# Nanobody replacements against an acyl-CoA thioesterase

The target was an acyl-CoA thioesterase from the Terrabacteria group, one of the enzymes that hydrolyse acyl-CoA thioesters.

Target sequence: MEMEKRKVSDSIVETVHMVRPQHLNASDRLFGGALMQWIDEVAGMVAKRHTRRNVITASVDSLSFLRGAYVKDTVVIIGKVTYVGNTSMEVKVDTYVEALSGERTPINHAYFTMVALDKNDRPVRVPRLELETEEEKEEWDKGEKRRELRMMRKEEGL

Starting nanobody: EVQLQASGGGFVQPGGSLRLSCAASGYAFFFIVRGWFRQAPGKEREFVSAIYLGSSANTYYADSVKGRFTISRDNSKNTVYLQMNSLRAEDTATYYCAPSNNLLRYDDPSAYAYWGQGTQVTVSS

In silico complex, binder last:
Amino acid sequence: MEMEKRKVSDSIVETVHMVRPQHLNASDRLFGGALMQWIDEVAGMVAKRHTRRNVITASVDSLSFLRGAYVKDTVVIIGKVTYVGNTSMEVKVDTYVEALSGERTPINHAYFTMVALDKNDRPVRVPRLELETEEEKEEWDKGEKRRELRMMRKEEGL
Amino acid sequence: EVQLQASGGGFVQPGGSLRLSCAASGYAFFFIVRGWFRQAPGKEREFVSAIYLGSSANTYYADSVKGRFTISRDNSKNTVYLQMNSLRAEDTATYYCAPSNNLLRYDDPSAYAYWGQGTQVTVSS
Repeated sequence: MEMEKRKVSDSIVETVHMVRPQHLNASDRLFGGALMQWIDEVAGMVAKRHTRRNVITASVDSLSFLRGAYVKDTVVIIGKVTYVGNTSMEVKVDTYVEALSGERTPINHAYFTMVALDKNDRPVRVPRLELETEEEKEEWDKGEKRRELRMMRKEEGL
Repeated sequence: EVQLQASGGGFVQPGGSLRLSCAASGYAFFFIVRGWFRQAPGKEREFVSAIYLGSSANTYYADSVKGRFTISRDNSKNTVYLQMNSLRAEDTATYYCAPSNNLLRYDDPSAYAYWGQGTQVTVSS
């Protein structure tokens, strides 16, 4: 079969959560475990949409915590594929607090390395990424650089 | 600042049970893995168990503890537990927990950071 190719826009996921009392730590802020769970779910959904396969999170890079979130805040989480390798893909997940005005203030940026699996839990080739915009092309170039840095860190950690 | 506090250690007879807890404090972190490691005097720190903290609860065990130890999590308390059953003398060690963002190296201590104080487990007759 000719190599499958999918647009970035074909797999974008947006989710919205209201911060409730059960999501708060002792300092009345959204605790990292709940936020991490929501972010990981978005990364997984994006990767599943791109590949139509089971996926695993292999690693997470560039986690930025810019500010906290509080009870009754609306949290918006947006994920999209930025780069694909052979059996892996990079998913950028951006997290915002959305005001009543609709203004969004970023609270987290993360890059997930996701791996697609076949029915035997072995890595399988993923569809290629069709780039439609200049922003997507820039994200691809940056994604390739992040992958190179990730591989260099792994070698140096040996 | 991220801090992990391991607790629940103690003295137990062979065949006994203990439950360890690993509570994380601090809000400024996102980690996908929590791992348990142990170190006996004069030995290297060795992998015991790990759990994925994301949307699924994948668990991993060293061969020496499979079937005897069970790792679990309570994400609402940012806490991971290690239930240790059928304890043996060779399980005697200081037990440490640590976080990581690299699931592929879940059994590699160099992939973990923010090591806290351990909790002592002593198994003797």

The site combined a helical surface, including target M36, Q37, D40 and E41, with a strand running from I56 to V60 and loop residues such as L63 and F65. Numbering is sequential along each chain rather than by an antibody scheme.

All structures and outcomes here came from computational prediction, and none was measured in a laboratory. Each variant was made from, and compared with, the best design so far, called the incumbent. Replacements always refer to the binder.

## F to W at position 30 and N to V at position 101

Under these replacements, predicted affinity fell sharply. In CDR1, binder F30 had packed against target L35, M36, I39, L63, F65 and N108, while N101 in CDR3 lay against target V60 and shared a backbone hydrogen bond with it. The variant had no reliable pose, and neither the bulkier ring nor the branched valine could be blamed alone.

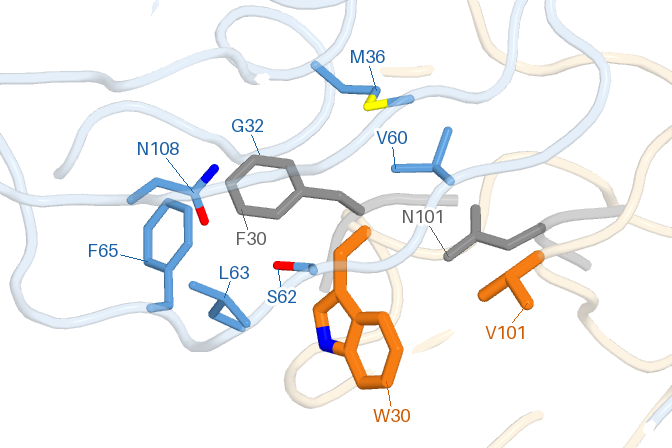
F to W at position 30 and N to V at position 101 near target M36, V60 and F65, with old side chains gray, new ones orange and target residues blue. Throughout, dashed lines are the polar contacts of just the one model drawn; the description keeps to bonds found in a majority of the models.

## F to P at position 30 and I to T at position 32

Following this pair, the target was predicted to be bound far worse than by the incumbent, and no convincing complex emerged. Binder I32, also in CDR1, had rested on target M36, S59 and V60. Threonine may have been too small or polar there, or proline may have distorted the loop.

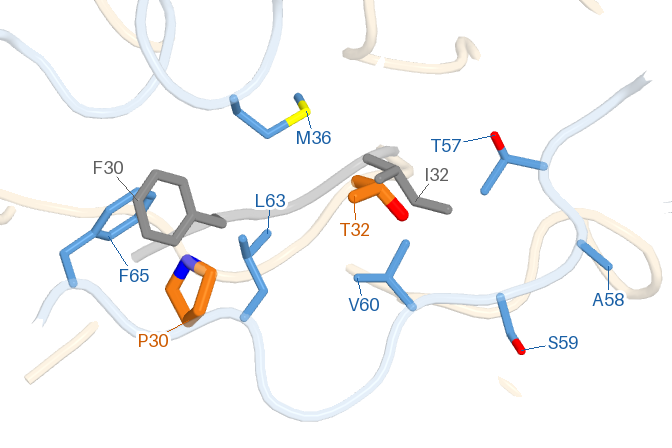
F to P at position 30 and I to T at position 32 near target M36, V60 and F65.

## F to M at position 30

With methionine here, modelled affinity was roughly maintained. The extensive packing of binder F30 gave way to faint contacts with target M36, S62 and N108. Losing it at little cost suggested that the ring was not essential. The starting design remained the incumbent.

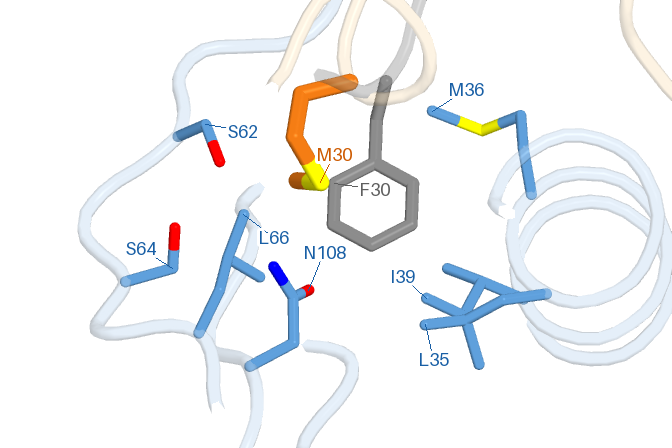
F to M at position 30 near target M36, S62 and N108.

## I to T at position 32 and Y to A at position 52

Under these replacements, expected affinity dropped steeply, and the binder could not be placed with confidence. In CDR2, Y52 had hydrogen-bonded to target D40 and T57 and packed against T57. Alanine removed both ring and hydroxyl while threonine made position 32 smaller and more polar, so either could have been responsible.

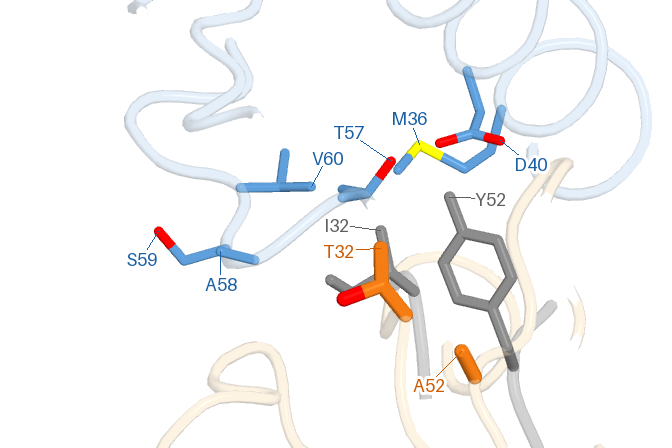
I to T at position 32 and Y to A at position 52 near target D40, T57 and V60.

## Y to F at position 52 and S to H at position 55

Following these CDR2 replacements, the target was predicted to be bound better than by the incumbent. Binder F52 gave up the tyrosine's hydrogen bonds and packed against target D40 and T57. H55 kept the backbone hydrogen bond to target D40, lacked the serine's side-chain bond in this model, and reached target E41. Binder F30 also loosened from target L35.

Packing by the two rings plausibly outweighed the lost hydrogen bonds, and histidine can complement acidic neighbours, but the individual contributions were not separated. This variant became the incumbent.

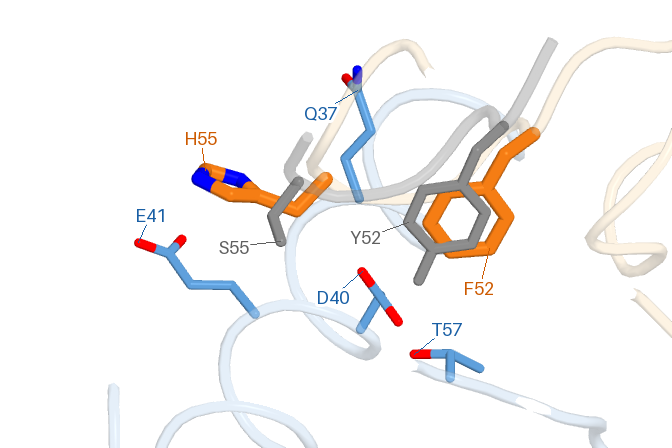
Y to F at position 52 and S to H at position 55 near target D40, E41 and T57.

## F to I at position 30 and I to V at position 32

With this pair, computed affinity decreased greatly, leaving no dependable pose. Binder F30 now only grazed target L35 and M36, whereas I32 still packed against target M36, S59 and V60. Shortening I32 may have loosened a close fit, although branching at position 30 could also have disturbed the loop.

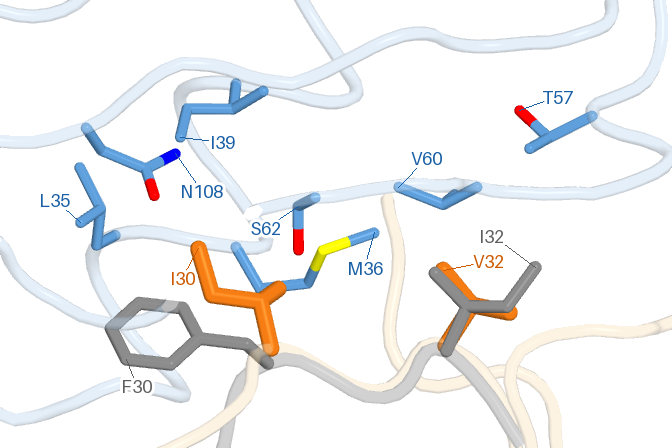
F to I at position 30 and I to V at position 32 near target L35, M36 and V60.

## L to K at position 103

Under this CDR3 replacement, predicted affinity went down sharply, and no credible pose was found. Binder L103 had shared a backbone hydrogen bond with target A58. Lysine can form the same bond, so the likelier difficulty was accommodating a long, charged side chain beside the strand.

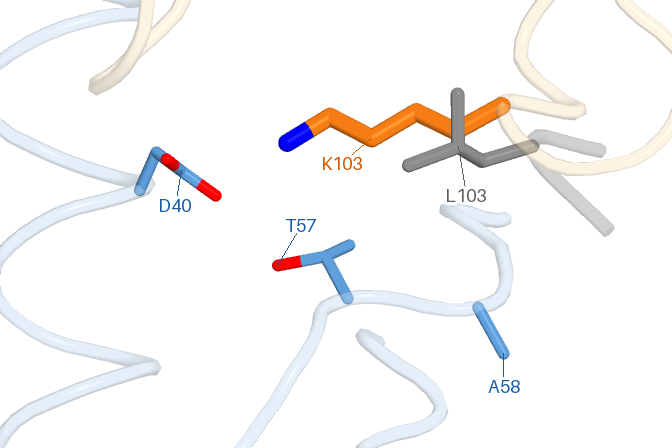
L to K at position 103 near target D40, T57 and A58.

## H to Y at position 55 and R to K at position 105

Following these replacements, the target was expected to be bound worse than by the incumbent. Binder Y55 reproduced the histidine's backbone bond to target D40 and its packing on E41. In CDR3, R105 had brushed target K154 and G157, and lysine brushed only K154. Such similar contacts did not explain the decline.

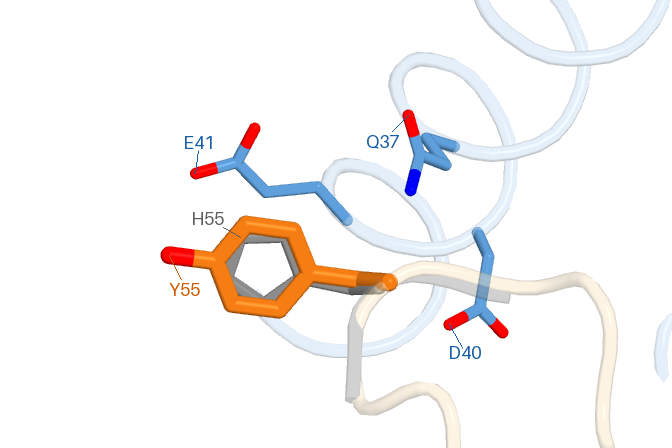
H to Y at position 55 near target Q37, D40 and E41.

## F to L at position 31 and S to T at position 110

With this pair, modelled affinity decreased. Binder F31 in CDR1 had lightly touched target M36, and S110 in CDR3 had grazed target G157 and L158; neither new residue held a consistent contact. Elsewhere, binder F29 gained packing on target L35, while N101 gained a hydrogen bond to target D61 but stopped packing on V60. The cost may therefore have been indirect, through shifted loops.

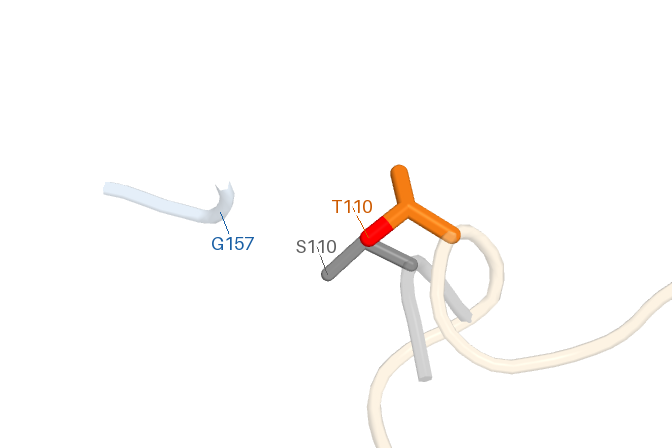
S to T at position 110 near target G157.

## N to V at position 101 and R to L at position 105

Under these replacements, expected affinity fell heavily, with no trustworthy pose. Besides its packing and backbone pairing, binder N101 had used its side chain to hydrogen-bond to the backbone of target V60, which valine cannot do. R105 had been marginal to the interface, but the loss of its charge could not be excluded as a cause.

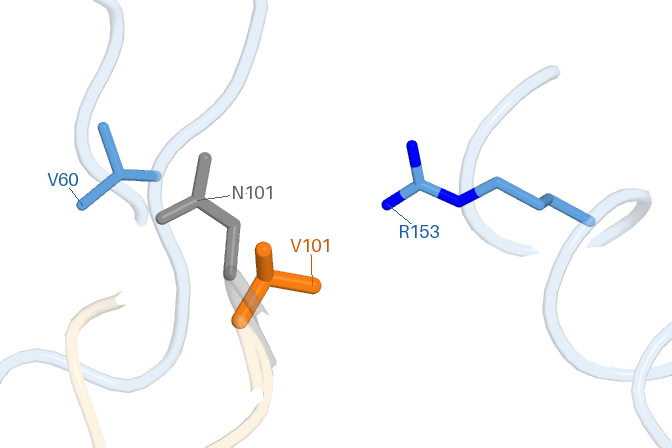
N to V at position 101 near target V60 and R153.

## L to V at position 103

Following this replacement, the target was predicted to be bound better than by the incumbent. Binder V103 preserved the backbone bond to target A58 and added packing on T57 and A58. Binder I32 meanwhile left target S59 and gained contact with D40 and F112. Valine is compact and favors an extended backbone, which probably let CDR3 sit more closely along the strand. This variant became the incumbent, retaining F52 and H55.

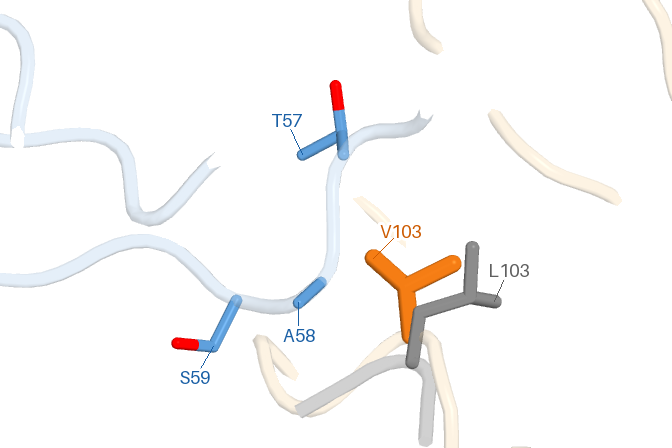
L to V at position 103 near target T57, A58 and S59.

## Y to S at position 27 and I to Y at position 32

With these CDR1 replacements, computed affinity was about maintained. Neither residue at position 27 contacted the target consistently. Binder Y32 kept the isoleucine's packing on target M36, D40, V60 and F112, reached T57 and hydrogen-bonded to D40. Binder V103 gained target S59, but F52 lost its packing on D40 and T57. The new ring apparently took over the role of F52, and the incumbent was kept.

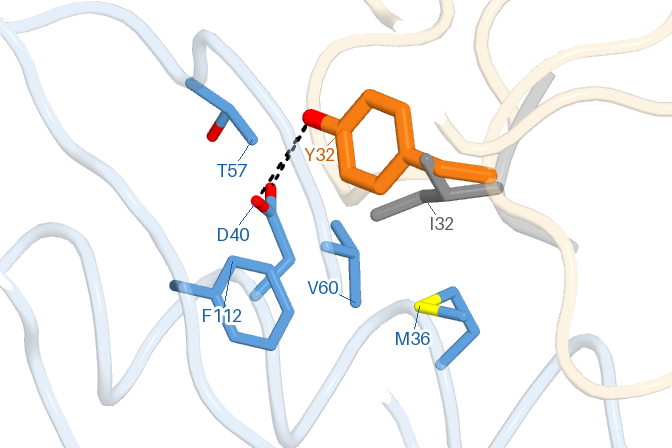
I to Y at position 32 near target M36, D40, T57, V60 and F112.

## V to R at position 103

Under this replacement, predicted affinity went down. Binder R103 kept the backbone bond and packing with target A58, traded packing on T57 for I56, and hydrogen-bonded to the T57 backbone. However, binder L104 lost its own backbone bond to target A58, and I32 slipped from target D40 and F112 back to S59. As with lysine, a long, charged side chain seemed a poor fit, here unsettling its neighbours.

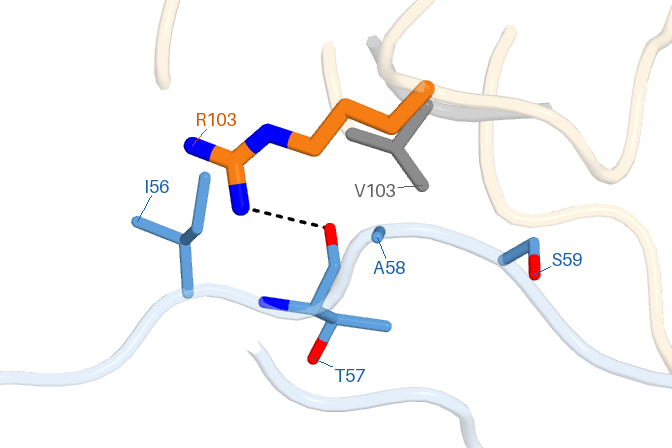
V to R at position 103 near target I56, T57 and A58.

## Y to F at position 27 and I to K at position 32

Following this pair, the target was expected to be bound far worse than by the incumbent, and the pose became uncertain. Binder Y27 had made no lasting contact, so lysine was the likelier cause. Despite the nearby target D40, it would have brought a charge among the nonpolar M36, V60 and F112.

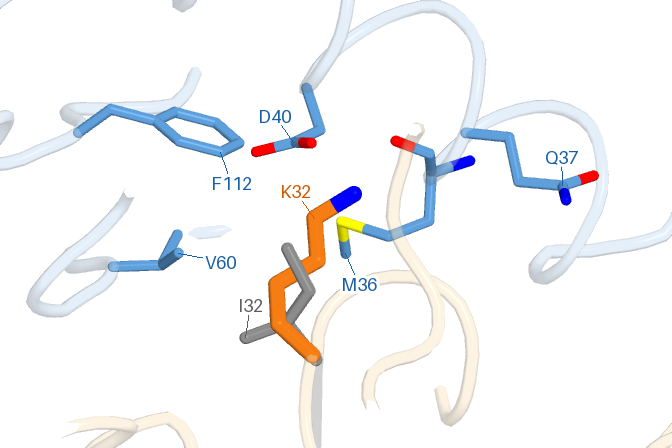
I to K at position 32, superimposed on the incumbent's pose, near target M36, D40, V60 and F112.

## Y to L at position 27 and N to L at position 101

With these replacements, modelled affinity decreased greatly, and no pose was well supported. Binder Y27 had been largely free of the target, whereas N101 had packed on and paired with target V60. Leucine resembles asparagine in shape but lacks its amide, which suggested a need for polarity at position 101, although that position was never changed alone.

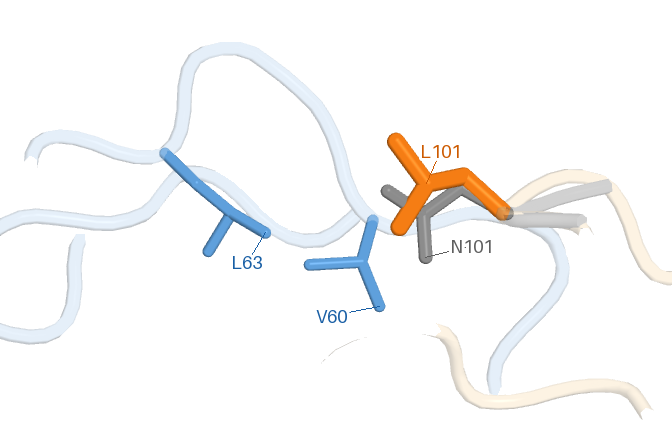
N to L at position 101 near target V60 and L63.

## The final design and what the target wants

The best design carried Y to F at position 52, S to H at position 55 and L to V at position 103. It was predicted to bind far better than the start, with moderate confidence in the interface.

Final sequence: EVQLQASGGGFVQPGGSLRLSCAASGYAFFFIVRGWFRQAPGKEREFVSAIFLGHSANTYYADSVKGRFTISRDNSKNTVYLQMNSLRAEDTATYYCAPSNNVLRYDDPSAYAYWGQGTQVTVSS

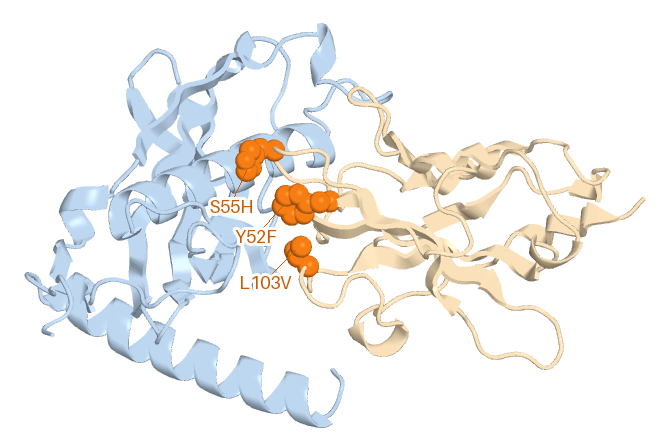
The whole final complex, with the target pale blue, the binder pale orange and side chains differing from the start as orange spheres.

The predictions favored a CDR3 paired with the target strand, with binder N101 bonded to target V60, and V103 and L104 to target A58. Position 103 did best with compact, branched valine, and position 101 appeared to need its polar amide.

At target D40, T57 and E41, they favored the combination of binder F52 and H55, whose side chain also bonded to D40 in the final model. Position 32 suited a substantial, largely hydrophobic residue against target M36, V60 and F112, with tyrosine tolerated in place of isoleucine. Binder F29 and F30 covered target F65 and framework R73 rested on target Q37, although position 30 had accepted methionine.

The predictions argued most directly against lysine or arginine at position 103. Smaller or charged residues at position 32 and aliphatic residues at position 101 also appeared best avoided, though that evidence came only from paired replacements.